Client: The target is a winged helix-turn-helix domain-containing protein from Oscillospiraceae.

Target sequence: YLPDLLTFGAVTLNRSTYQLLYQGRDQALSGKEFQLLEMMMQAPGSIIPTERFITHLWGWDTNVDTSVVWVHISNLRKKIAALGAPLEIRFVRNAGYVLEDKA

Starting nanobody, numbered sequentially: QVQLQESGGGLVQAGGSLRLSCAASGTISGILIGGWYRQAPGKEREFVAAISSSGGTNYADSVKGRFTISRDNAKNTVYLQMNSLKPEDTAVYYCAVMAYDLDKGDDRDYWGQGTQVTVSS

Consultant: All the structures and binding effects here are computed predictions, with no experiment behind them.

Client: What happens with A50K, S52G and T57L in the binder's CDR2? S52 hydrogen-bonds to target D65, while A50 grazes target S67, W70 and V71, and T57 grazes D65 and S67.

Consultant: Predicted binding is far weaker, and no reliable pose emerges. A long, charged lysine may fit poorly against the target helix, but the three effects cannot be separated.

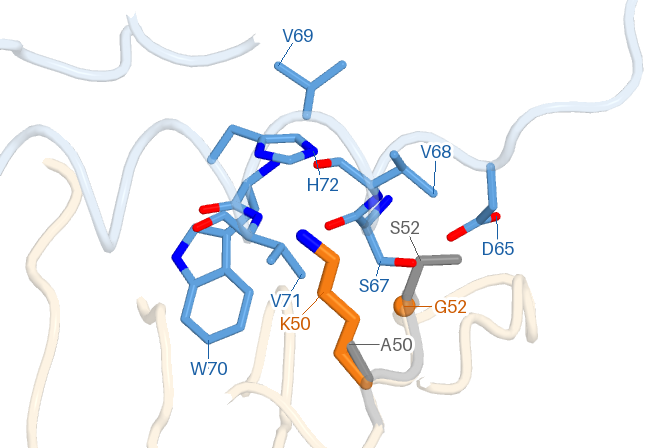
A50K and S52G overlaid on the earlier pose near target D65, S67, W70 and V71, with old side chains gray, new ones orange and target residues blue. Throughout, dashed lines are the polar contacts of just the one model drawn; the text counts only contacts that most of the models share.

Client: And L32A in CDR1? The leucine rests against target F91.

Consultant: It scores level with the starting design. Alanine only brushes F91 and R93, while the backbone of binder G30 gains a hydrogen bond to R93. That may offset the lost packing, or the leucine may contribute little.

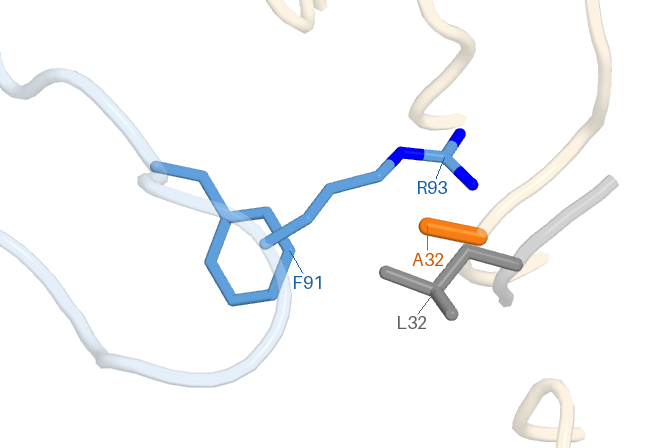
L32A beside target F91 and R93.

Client: What about I51R and N58G in CDR2, with Y100N in CDR3? I51 skims target S67, N58 packs against V68, and Y100 against R93.

Consultant: Predicted binding is essentially unchanged. The new residues make only faint contact, while binder L32 settles against R93 and binder A50 against S67. The original side chains seem dispensable, though gains could be masking losses.

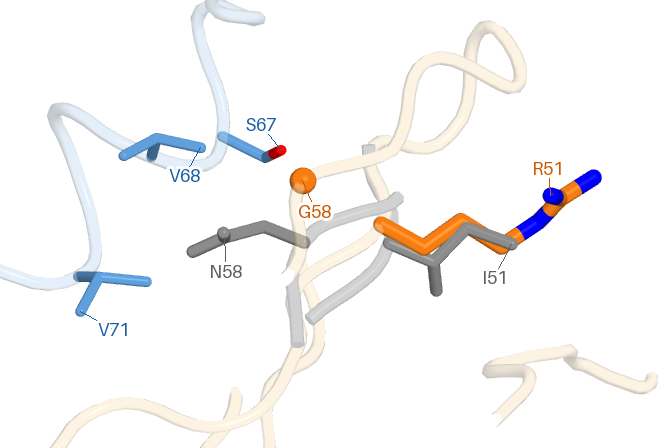
N58G and I51R near target S67, V68 and V71.

Client: How does D109N fare? This CDR3 aspartate hydrogen-bonds to target W70, lies against W70 and R77, and forms a salt bridge with R77.

Consultant: It is a poorer predicted binder. Asparagine keeps the hydrogen bond but loses the salt bridge and packing. Binder A50 gains contact with W70, and binder W111 loses target K78. Since the side chains are similar in shape, the missing charge is the likely cause.

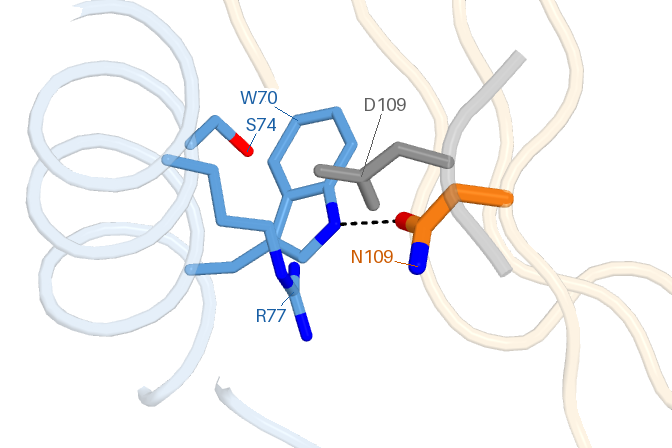
D109N with target W70, S74 and R77.

Client: And G56R, where the CDR2 glycine is just within reach of target D65 and S67?

Consultant: Predicted binding stays about the same. Arginine packs against D65, forms a salt bridge with it and hydrogen-bonds to the backbone of target N63. The cost of ordering a flexible side chain and stripping away its water may cancel those gains. The starting design remains the best design so far.

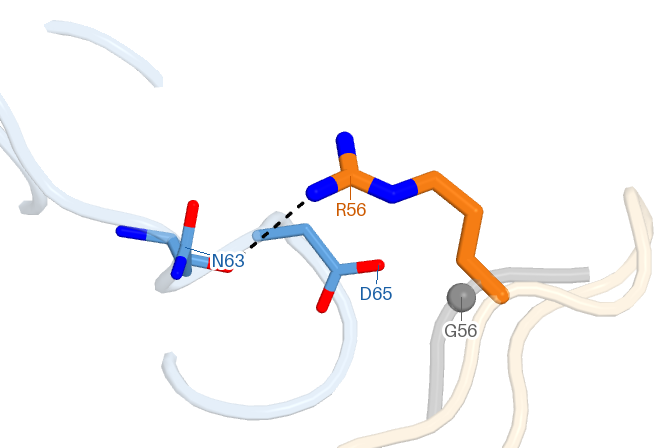
G56R near target N63 and D65.

Client: What do S52G, G56N and N58S do together? Binder S52 hydrogen-bonds to target D65, G56 lies loosely by D65 and S67, and N58 contacts V68.

Consultant: This variant is a better predicted binder and becomes the best design so far. N56 takes over the hydrogen bond to D65, G52 and S58 touch the target only lightly, and framework R45 gains a hydrogen bond to target N75. Reaching D65 from a new position may seat the loop more comfortably, but no single substitution can be credited.

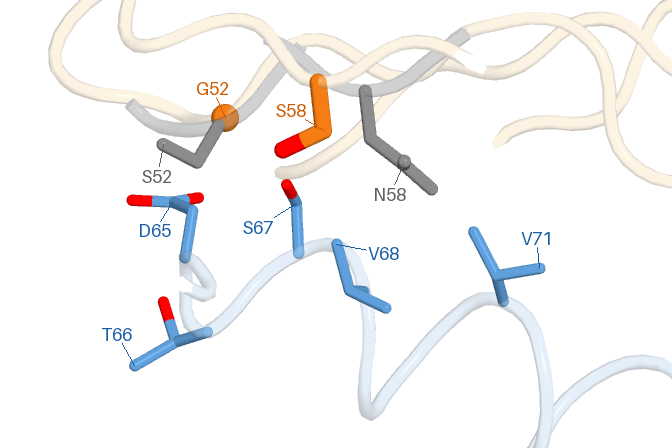
N58S and S52G near target D65, S67, V68 and V71.

Client: On that design, what about I51Q with V97I and D109G in CDR3? I51 grazes target S67 and V97 grazes W70. D109 bonds to W70 and R77 and also lies against S74.

Consultant: The variant scores far below it, with no dependable pose. Glycine can neither pair with R77 nor offer a side chain to W70. That makes D109G the main suspect, although the other substitutions may contribute.

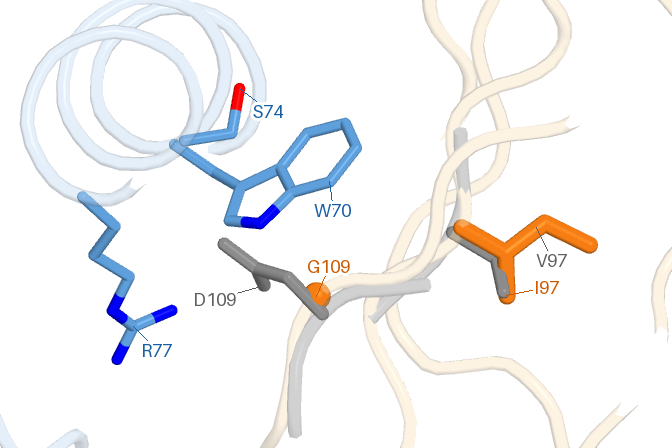
D109G and V97I overlaid on the earlier pose, with target W70, S74 and R77.

Client: And D107L? This CDR3 aspartate packs against target F91 and R93 and makes a salt bridge with R93.

Consultant: It is predicted to impair binding severely, and the complex has no trustworthy arrangement. Leucine might suit an aromatic neighbor like F91, but it cannot balance the charge of R93, which is probably the more important job.

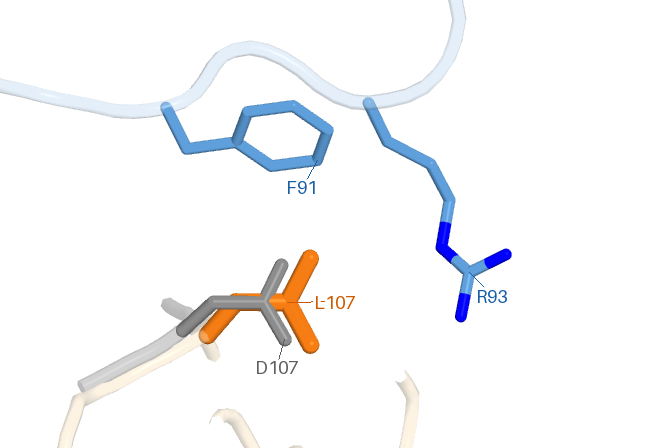
D107L beside target F91 and R93.

Client: What about Y100F? In the best design so far, the tyrosine only brushes target R93.

Consultant: There is no real change in predicted binding. Phenylalanine brushes R93 too, so the hydroxyl appears to add little. The tyrosine stays.

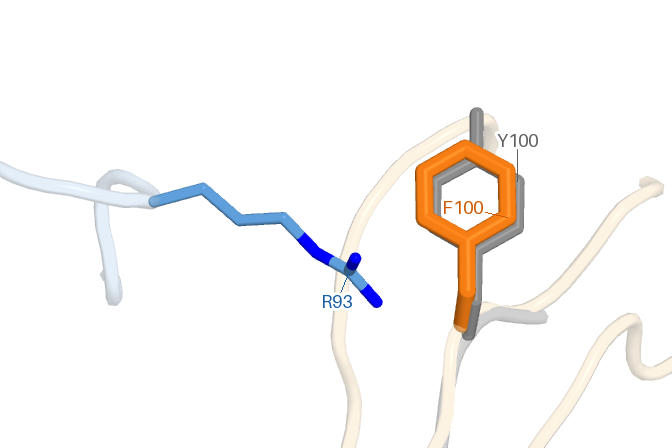
Y100F near target R93.

Client: How about I33D in CDR1? The isoleucine sits against target S67 and W70.

Consultant: Predicted binding is stronger, making this the best design so far. Aspartate sits against the same residues, binder N56 gains packing on target D65, and binder D109 loses packing on W70 while keeping its hydrogen bond. These contacts do not really explain the gain. A short polar side chain may simply suit the space beside S67.

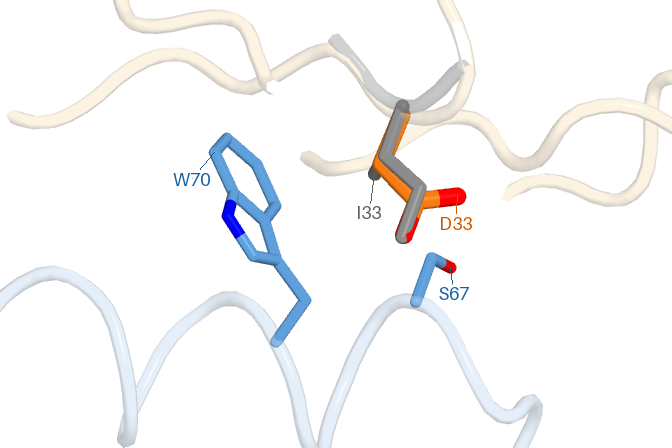
I33D with target S67 and W70.

Client: With D33 in place, what does D109E do? The aspartate hydrogen-bonds to target W70, contacts S74 and pairs with R77.

Consultant: The variant is a much poorer predicted binder, without a credible pose. Glutamate keeps the charge but is one carbon longer, which suggests that the carboxylate must be precisely placed to serve both W70 and R77.

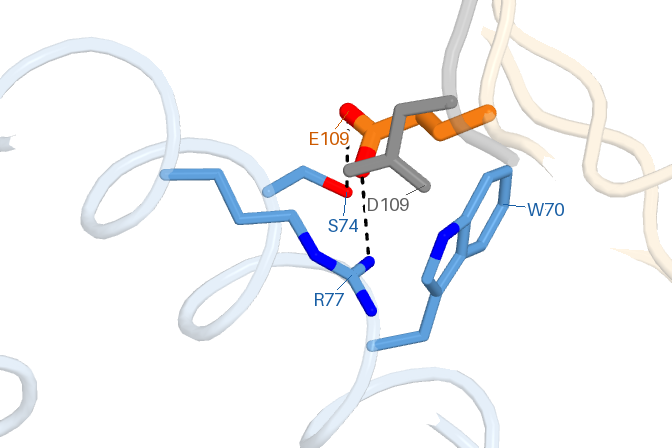
D109E with target W70, S74 and R77.

Client: And D109N on this design, starting from those same contacts with W70, S74 and R77?

Consultant: Predicted binding falls much further than it does when the starting design takes this substitution, and no pose is reliable. With glutamate offering the charge and asparagine the size, the position appears to need both at once.

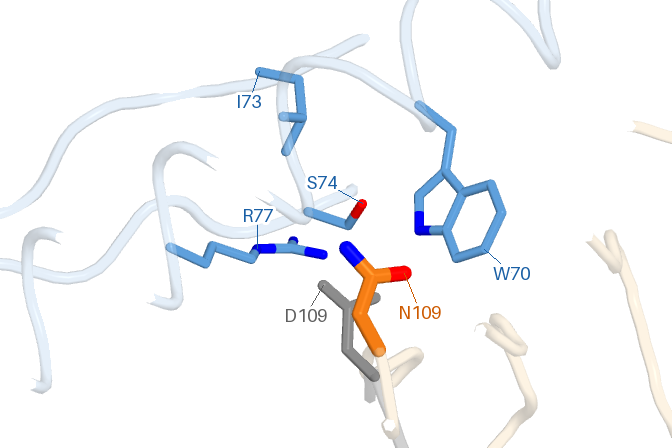
D109N overlaid on the earlier pose, with target W70, I73, S74 and R77.

Client: What about A96V at the base of CDR3, where alanine rests on target W70?

Consultant: It scores above the best design so far and takes its place. Valine also rests on W70, and its larger nonpolar surface probably fits the ring more snugly. Framework Y37 trades a hydrogen bond to target S74 for packing on N75, and binder A50 gains contact with V71.

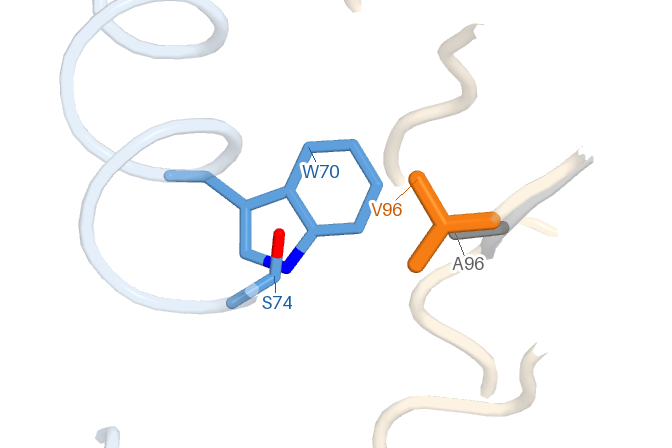
A96V near target W70 and S74.

Client: From there, what happens with D33R and G34S in CDR1, plus I51L? D33 lies against target S67 and W70, G34 skims W70, and I51 skims S67.

Consultant: Together they are predicted to impair binding sharply, leaving the pose unresolved. Arginine reverses the charge and adds bulk beside W70, and serine could crowd the same area. Either is plausible, but neither is isolated.

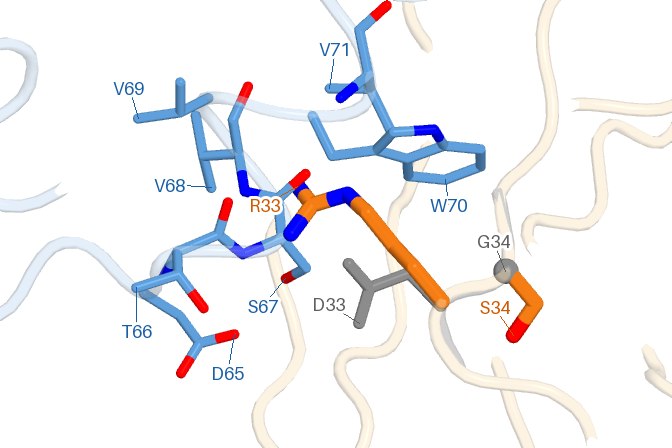
D33R and G34S overlaid on the earlier pose, near target S67, W70 and V71.

Client: Does Y100F behave differently now that V96 is present? The tyrosine still has only glancing contact with target R93.

Consultant: The variant scores about the same as the best design so far. Phenylalanine's contact is equally faint, which again suggests a peripheral position. Y100 is retained.

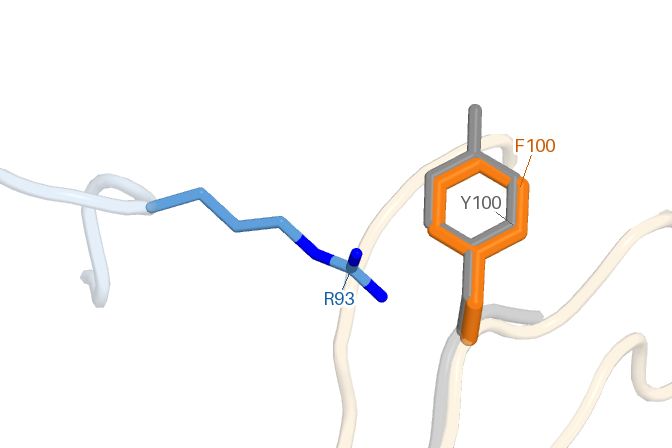
Y100F beside target R93.

Client: And S58L in CDR2? The serine lightly touches target D65 and V68.

Consultant: Predicted binding is weaker. Leucine packs against V68, and new contacts link binder Y37 to target N75, S54 to D65, and Y100 to R93. However, binder Y37 and A50 lose their packing on V71, and R45 loses its hydrogen bond to N75. The larger side chain may shift the binder off a more valuable patch.

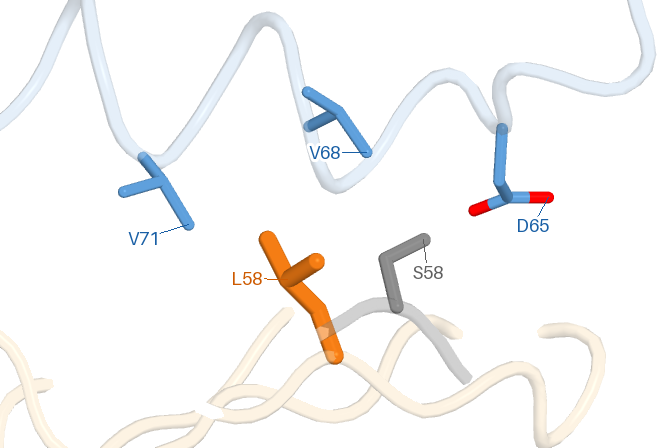
S58L near target D65, V68 and V71.

Client: What about I51H, G52T and Y100Q? All replace marginal contacts: I51 with target S67, G52 with D65 and S67, and Y100 with R93.

Consultant: This is a far poorer predicted binder, with no convincing pose. Such light contacts do not explain the drop. A branched threonine in place of glycine might distort CDR2, though the combination leaves the cause open.

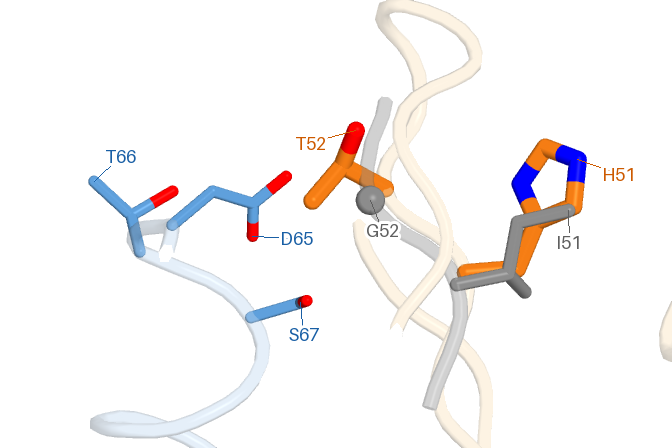
G52T and I51H near target D65, T66 and S67.

Client: And D33I with M98Q and D107E in CDR3? D33 contacts target S67 and W70, M98 lies against W70 and F91, and D107 packs on F91 and pairs with R93.

Consultant: The variant scores far below the best design so far. I33 keeps the contacts with S67 and W70, and E107 keeps the salt bridge, but both Q98 and E107 lose their packing on F91. Binder F47 gains contact with target H72, and D109 gains packing on W70 while swapping packing on S74 for a hydrogen bond. Uncovering F91 and undoing the favorable I33D probably both matter.

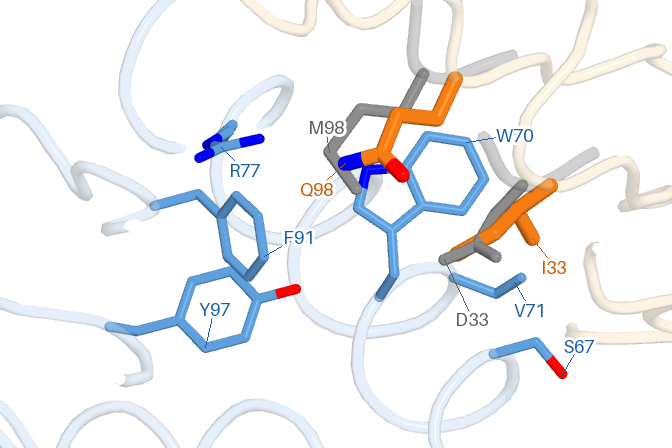
D33I and M98Q near target S67, W70 and F91.

Client: What do A50G, S54F and N56S do in CDR2? A50 packs against target S67 and V71, S54 grazes D65, and N56 lies against D65 and hydrogen-bonds to it.

Consultant: Predicted binding is much weaker. S56 preserves the interactions with D65, but G50 retains only a trace of contact with V71, and F54 finds no stable partner. Lost packing and an unused aromatic ring are plausible causes, though their shares are unknown.

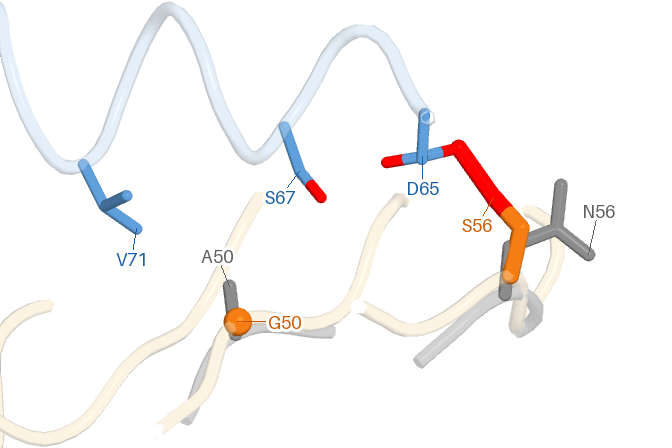
N56S and A50G near target D65, S67 and V71.

Client: Which design is best overall?

Consultant: The one carrying I33D, S52G, G56N, N58S and A96V. It is a far better predicted binder than the starting design, and its interface is modelled with confidence.

Its sequence is: QVQLQESGGGLVQAGGSLRLSCAASGTISGILDGGWYRQAPGKEREFVAAIGSSGNTSYADSVKGRFTISRDNAKNTVYLQMNSLKPEDTAVYYCVVMAYDLDKGDDRDYWGQGTQVTVSS

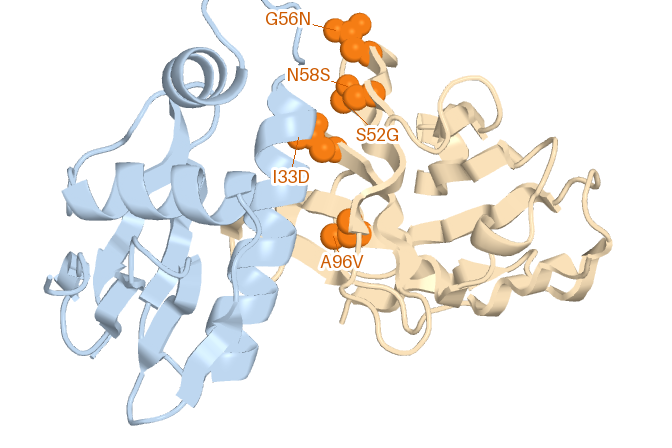
The whole final complex, with the target pale blue, the binder pale orange and side chains that differ from the start as orange spheres.

Client: So what does this target want from a binder?

Consultant: The predictions favor aspartates at binder positions 107 and 109, paired with target R93 and R77. Position 109 accepts neither the neutral asparagine nor the longer glutamate. Around target W70, they favor a compact hydrophobic valine at 96 and aspartate over isoleucine at 33, with binder M98 spanning W70 and F91.

Along the same target helix, the favored design keeps binder Y37, F47 and A50 against V71, R45 hydrogen-bonded to N75, and W111 against S74, N75 and K78, although none of these is tested alone. In CDR2, it uses a polar residue at 56 to reach target D65, with small residues at 52 and 58. Positions 32 and 100 look more tolerant.

The predictions argue against removing either CDR3 salt bridge, against a large hydrophobic residue at 58 and, less certainly, against added bulk at 33, 50 or 52. An extra contact is not necessarily a gain, especially if it costs the packing around V71.